Biochemist: The target is a bacterial DUF433 domain-containing protein: MENINLKTLIERITLNADVCHGKPTIRNMRYPVDMILDLLASGMSFDEIKEDYPSIEDADILACLAFASRLTQVKTIQRLVV

The starting minibinder is: SDFSPEEQEELRKEYEKRLAEVEELKEDYRRRGKLKPGSKAAVTLNLFINVAKLYASKGQYLKAINLLAVGRRVFLKQMQ

Predicted complex (target, then binder):
């Protein structure tokens, strides 16, 4: 598959009040999106992240990026910081 | 922040330089017919660029620089 479906990727991101205090997480696991973004922003590769967190897949990391990228296009960013 | 105003401005300039380099890398591959719009490589690099811009908009230039570096590395691996 040469093309990638961002909607399918973003479906991996869950908002569940009972998981990580309602922060966005990967597939209802206790892995918040912001944790993955911070690892990337520290310079970690996909392979390094997966070595530390074996249940995480490439598509999960891409989903975190896609979720964050969508936030740059949404006027409700301030509500998400509450 | 952990950075002086002078350090912060230097990081901002470095971020802009790195962003321009990554954008030119993407465009160079597109001009040579090696990067199709909507491909996994194109979308992935654009995601890194967009998130780097998000961090830069918050003044977090070092994090943005690191994201551009990771994005470039992932992109080059995907192209070869």

Structural biologist: The structures and binding effects here are all computed, not measured at the bench.

Biochemist: The first candidate edits the binder with D2N/L47M. What happens?

Structural biologist: Binder Asp2, in a loop, has no lasting target contact, while Leu47, on helix 2, rests against target Leu6, Leu65 and Ala66. Predicted binding is stronger, and this becomes the incumbent. Met47 trades target Leu6 for Ser69, binder Lys40 gains target Ile4, and binder Thr44 leaves target Leu62. These exchanges don't clearly explain the gain or single out either edit.

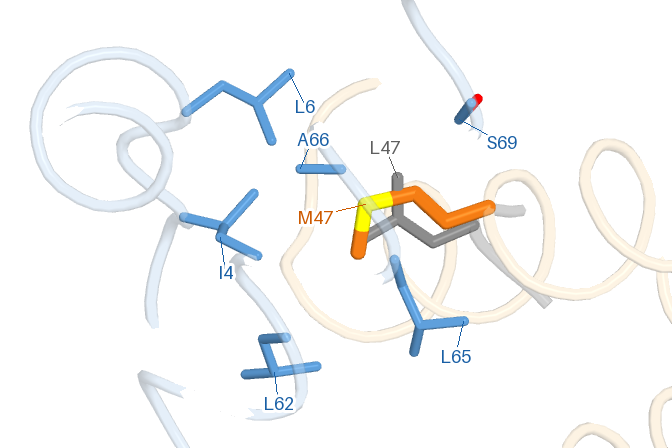
L47M is shown with the old side chain gray, the new one orange, and target residues including Leu6, Leu65 and Ser69 blue. The close-ups each come from a single predicted structure, whose polar contacts are dashed; a bond that most other predictions lack is treated as absent in the text.

Biochemist: What about S39V/K63G on that incumbent?

Structural biologist: Binder loop residue Ser39 grazes target residues Glu2 to Ile4, and Lys63, on helix 3, contacts target Ala41. The pair is predicted to impair binding severely. No reliable complex emerges, though glycine's flexibility could destabilize the helix.

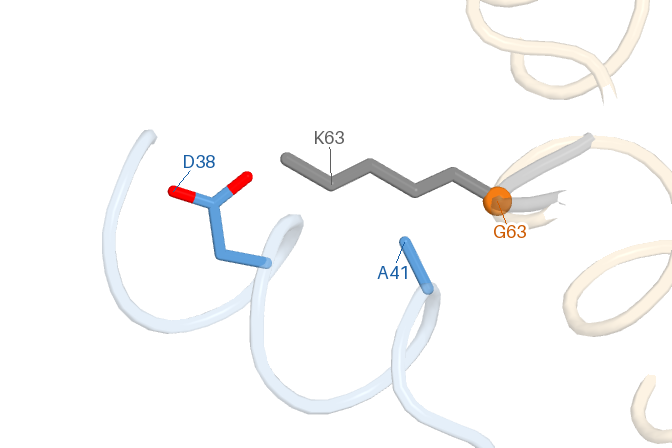
K63G is overlaid on the incumbent's pose near target Asp38 and Ala41.

Biochemist: And V43M/M47W/L54S, all on helix 2?

Structural biologist: Val43 touches target Ile4 and Leu6, Met47 meets target Leu65, Ala66 and Ser69, and Leu54 covers target Thr72. There is a large predicted loss, with no dependable placement of the binder. The bigger side chains may crowd the interface, while serine gives up nonpolar surface.

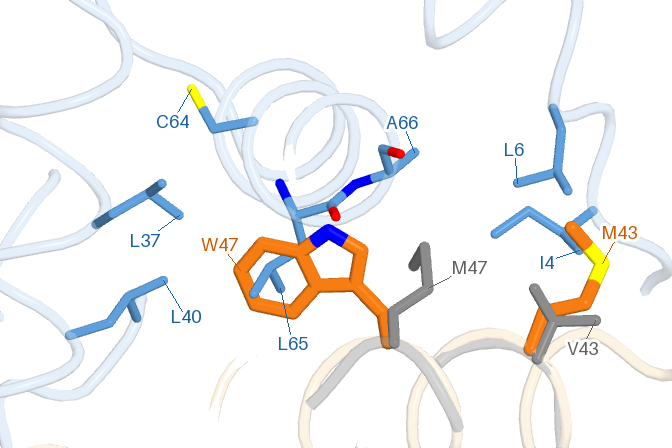
M47W and V43M are overlaid on the incumbent's pose beside target Ile4, Leu6 and Leu65.

Biochemist: How does K40I/L54Q/L67V fare?

Structural biologist: Lys40, on helix 2, contacts target Ile4 and shares a backbone hydrogen bond with target Glu2. Leu54 meets target Thr72, and Leu67, on helix 3, meets target Leu40 and Ala41. Predicted binding is much weaker, and the new contacts are uncertain. Replacing the leucines with polar or shorter residues plausibly erodes hydrophobic packing.

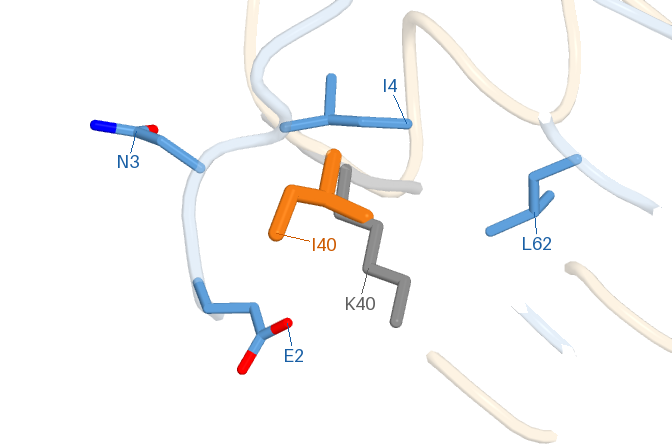
K40I is superimposed on the incumbent's pose near target Glu2, Ile4 and Leu62.

Biochemist: What does N50H/Y55N do?

Structural biologist: Both sit on helix 2. Asn50 hydrogen-bonds to target Ser69, while Tyr55 hydrogen-bonds to target Asp38 and leans on target Ala41. These edits are predicted to weaken binding sharply, leaving the complex unresolved. Histidine may not reproduce asparagine's bonding geometry, and Asn55 probably lacks the ring's reach.

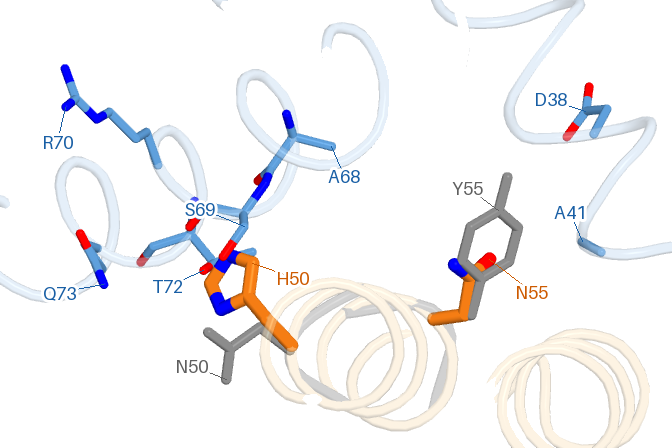
Y55N and N50H are laid onto the incumbent's pose with target Asp38, Ala41 and Ser69.

Biochemist: What comes of K40L/N66L/M79L?

Structural biologist: Lys40 engages target Glu2 and Ile4. On helix 3, Asn66 touches target Ala41 and Ser42, hydrogen-bonding to the alanine's backbone, while Met79 has no regular target partner. The predicted loss is large. The binder shifts, with its Leu40 against target Glu2 and its Leu66 still against target Ala41 and Ser42. A leucine side chain cannot hydrogen-bond, so Leu66 may remove an anchor that orients the helix.

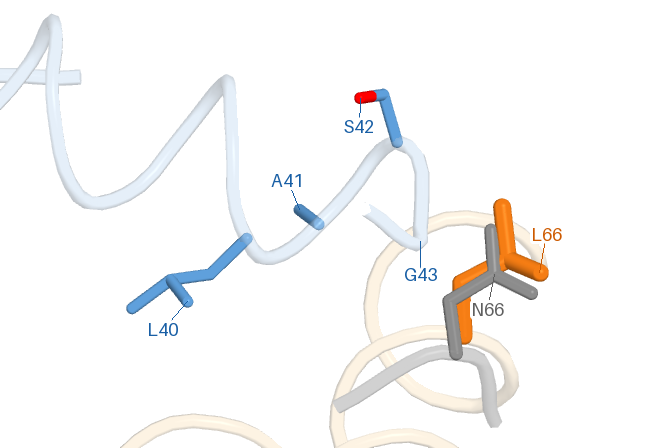
N66L appears beside target Ala41, Ser42 and Gly43.

Biochemist: And G38L/K40D/V51A?

Structural biologist: Gly38, in a loop, brushes target Asn3 and Ile4, Lys40 holds target Glu2 and Ile4, and Val51, on helix 2, sits against target Leu65 and Ala68. Predicted binding is weaker. Leu38 makes no lasting contact, and Ala51 hardly reaches valine's partners. Asp40 hydrogen-bonds to the backbone of target Asn3 and Ile4, binder Tyr55 gains target Leu37, and binder Lys63 forms a salt bridge with target Asp38. The lost valine packing may outweigh such additions.

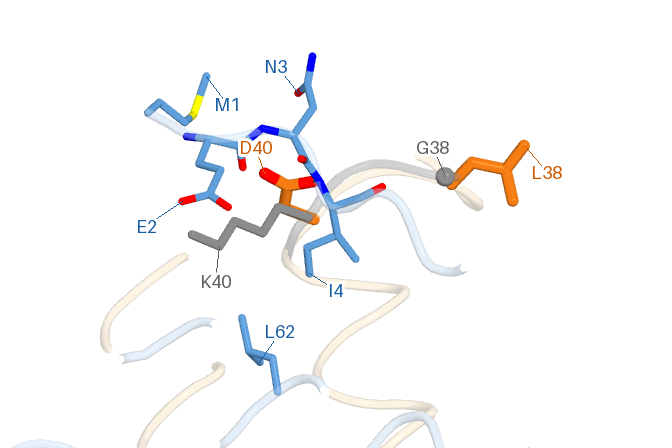
K40D and G38L are shown with target Glu2, Asn3 and Ile4.

Biochemist: How about L54Q/V70Q/M79W?

Structural biologist: Leu54 covers target Thr72, Val70 on helix 3 lies over target Gly43, and Met79 has no stable target contact. This candidate is predicted to impair binding greatly, and its placement is unreliable. Glutamine may be too polar for these packing sites. Every replacement of Leu54 so far accompanies a large loss, though always alongside other edits.

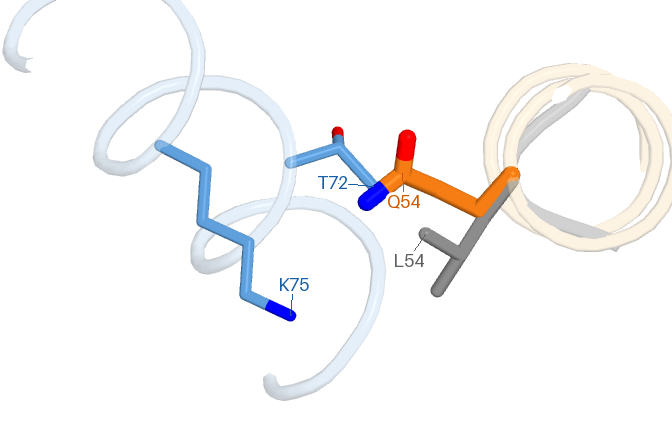
L54Q is overlaid on the incumbent's pose near target Thr72 and Lys75.

Biochemist: What happens with M47F/Q78M?

Structural biologist: Met47 contacts target Leu65, Ala66 and Ser69, whereas Gln78, on helix 3, has no persistent target partner. Predicted binding is far weaker, with no trustworthy arrangement to inspect. Together with the tryptophan candidate, this suggests that position 47 has little room for a rigid aromatic ring.

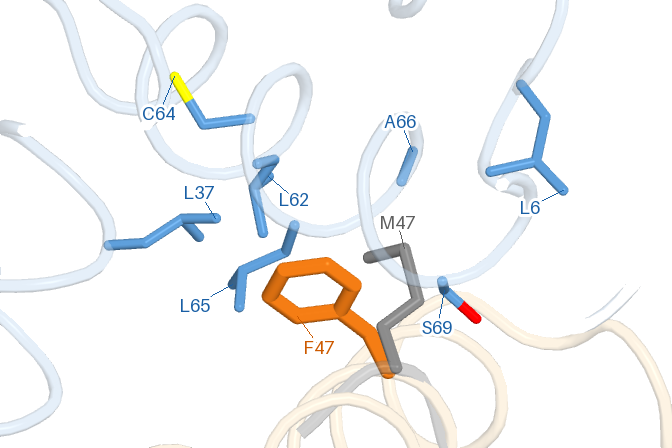
M47F is superimposed on the incumbent's pose among target Leu6, Leu65, Ala66 and Ser69.

Biochemist: And K63Q/N66D/L67M, on helix 3?

Structural biologist: All three original residues touch target Ala41, with Asn66 bonding to its backbone. Asn66 also meets target Ser42, and Leu67 target Leu40. A large predicted loss follows, and the binder's position is uncertain. If Asn66 donates its hydrogen bond to a carbonyl, charged aspartate cannot substitute, though the other edits may also contribute.

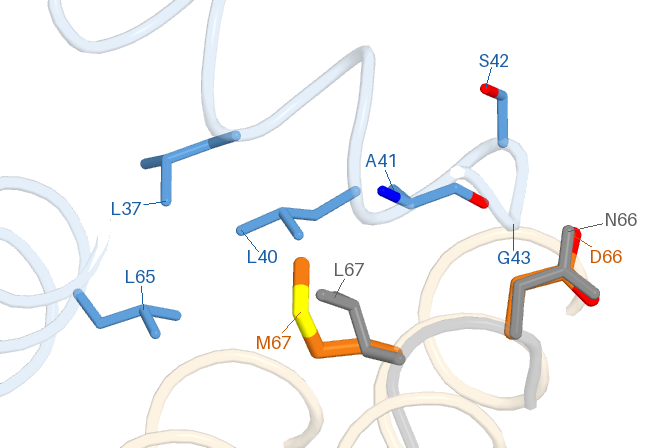
N66D and L67M are laid onto the incumbent's pose beside target Leu40, Ala41 and Ser42.

Biochemist: What about N46S/M47L/Y55F, on helix 2?

Structural biologist: Asn46 has no lasting target contact, Met47 meets target Leu65, Ala66 and Ser69, and Tyr55 touches target Ala41 and hydrogen-bonds to target Asp38. The edits are predicted to improve binding, making this the incumbent. Ser46 stays uninvolved, the restored Leu47 regains target Leu6, and Phe55 settles against target Leu37. Binder Lys63 forms a salt bridge with target Asp38, while binder Lys36 and Thr44 reach target Met1 and Leu62, respectively. Removing the tyrosine hydroxyl may free the aspartate for lysine and favor nonpolar packing of the ring, but no edit's effect is isolated.

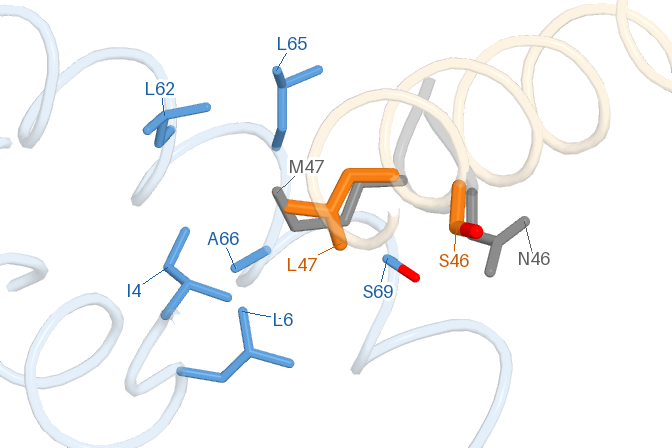
M47L and N46S appear with target Leu6, Leu65 and Ala66.

Biochemist: From that incumbent, what does V43A/F55M do?

Structural biologist: Val43 nestles against target Ile4 and Leu6, and Phe55 against target Leu37. Predicted binding is much weaker, and no convincing complex forms. Alanine's small size and methionine's flexibility could loosen these separate hydrophobic patches at once.

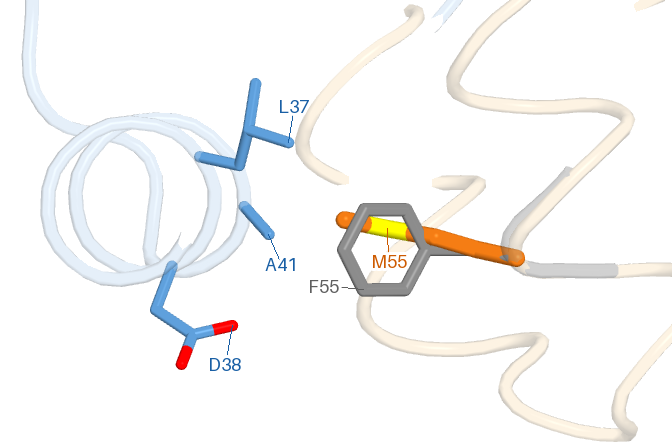
F55M is overlaid on the incumbent's pose near target Leu37, Asp38 and Ala41.

Biochemist: How does S39E/N66D fare?

Structural biologist: Ser39 skims target residues Met1 to Ile4, and Asn66 contacts target Ser42 and bonds to the backbone of target Ala41. The result is a predicted loss. Glu39 touches target Met1, which binder Lys36 releases. Asp66 loses the hydrogen bond and only grazes target Ala41, consistent with a need for a donor there.

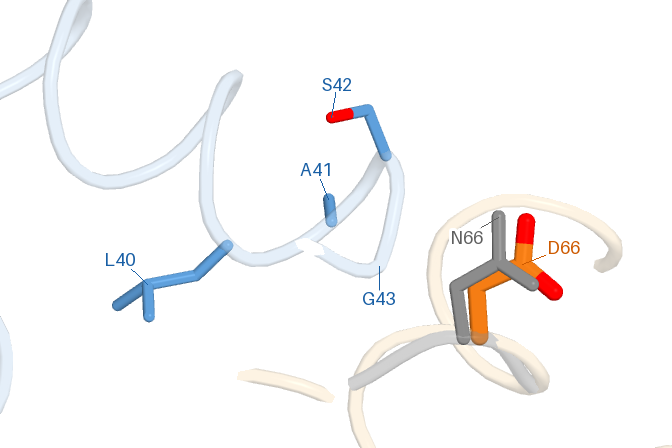
N66D is shown beside target Ala41, Ser42 and Gly43.

Biochemist: And K40Q/V51L/R73E?

Structural biologist: Lys40 bonds through its backbone to target Glu2, Val51 meets target Leu65 and Ala68, and Arg73, on helix 3, hydrogen-bonds to the backbone of target Gly43. This set is predicted to weaken binding greatly. Gln40 keeps the backbone bond and adds target Ile4, but Leu51 makes only glancing contacts and Glu73 merely brushes target Ser45. Binder Asn50 loses its hydrogen bond, Phe55 its packing and Lys63 its salt bridge. Leucine may fit poorly at 51, unsettling its neighbors.

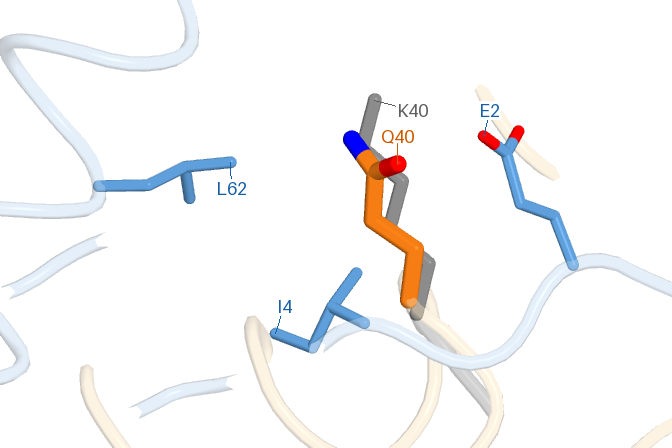
K40Q appears with target Glu2, Ile4 and Leu62.

Biochemist: What comes of F48M/N66Q/L67F?

Structural biologist: Phe48, on helix 2, fits among target Leu40, Phe46 and Leu65. Asn66 bonds to target Ala41, and Leu67 touches target Leu40 and Ala41. Predicted binding is weaker. Met48 retains only target Leu65, and Gln66 touches target Ala41 without the hydrogen bond. Phe67 adds target Leu37 and Leu65, but binder Phe55 loses target Leu37, so the larger ring may simply displace existing packing.

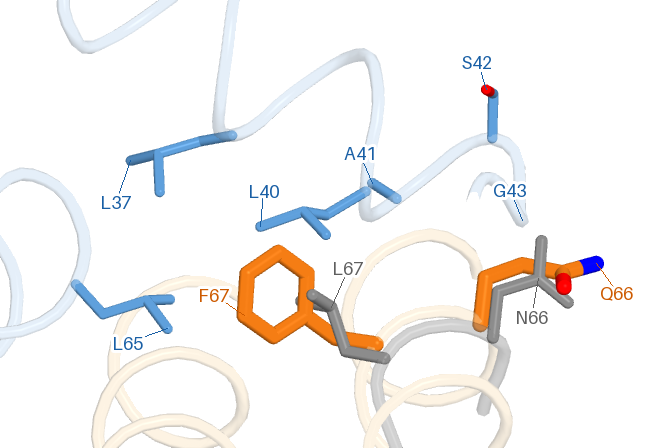
L67F and N66Q are shown among target Leu37, Leu40, Ala41 and Leu65.

Biochemist: What about F48M/R73E?

Structural biologist: Phe48 contacts target Leu40, Phe46 and Leu65, and Arg73 bonds to target Gly43. The pair is predicted to impair binding. Met48 again keeps only target Leu65, Glu73 has no stable partner, and binder Val43 loses target Leu6. Binder Thr44 gains target Phe46 and binder Lys40 gains target Ile4, apparently without compensating. Methionine probably underfills the ring's site, and glutamate cannot donate arginine's hydrogen bond.

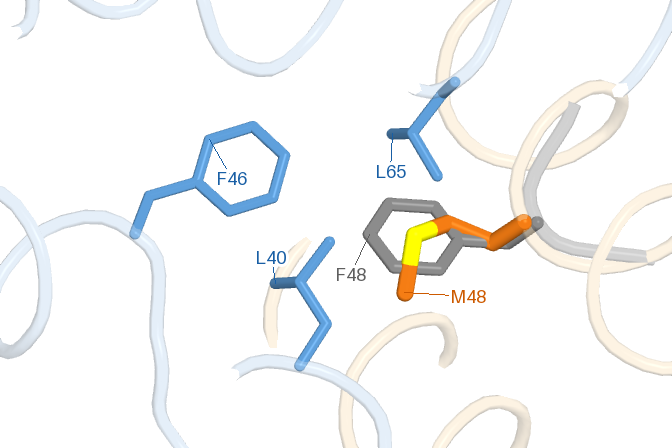
F48M appears beside target Leu40, Phe46 and Leu65.

Biochemist: Which design comes out best overall?

Structural biologist: The incumbent from N46S/M47L/Y55F, whose predicted binding is far stronger than the start's, with a confidently modelled interface. Position 47 is back to leucine, so its net edits are D2N/N46S/Y55F: SNFSPEEQEELRKEYEKRLAEVEELKEDYRRRGKLKPGSKAAVTLSLFINVAKLFASKGQYLKAINLLAVGRRVFLKQMQ

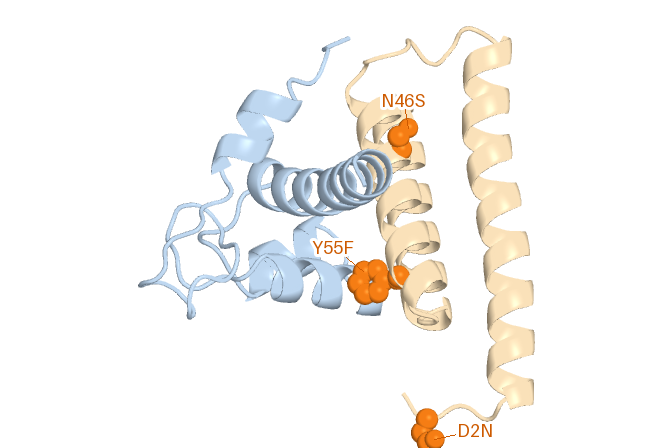
The whole final complex shows the target in pale blue and the binder in pale orange, with the D2N/N46S/Y55F side chains as orange spheres.

Biochemist: So what does this target want from a binder?

Structural biologist: The predictions favor closely fitted nonpolar side chains along helix 2. Val43 and Leu47 cover target Leu6, aromatic Phe48 fills the site between target Leu40, Phe46 and Leu65, and compact Val51 meets target Leu65 and Ala68. Leu54 covers target Thr72, and Phe55 target Leu37. From helix 3, Leu67 and Val70 extend the packing over target Leu40, Ala41 and Gly43.

Around that face, they favor specific polar partners: Asn50 for target Ser69, the donors Asn66 and Arg73 for the backbone of target Ala41 and Gly43, and positively charged Lys63 and Lys77 for target Asp38 and Asp47. The backbone of binder Lys40 pairs with that of target Glu2.

Because the edits come in groups, each preference is an inference. Still, the predictions argue against aromatics at binder position 47, methionine at 48, shrinking 43, resizing 51, polar residues at 54, losing the ring at 55, replacing Asn66, or reversing the charge at 73.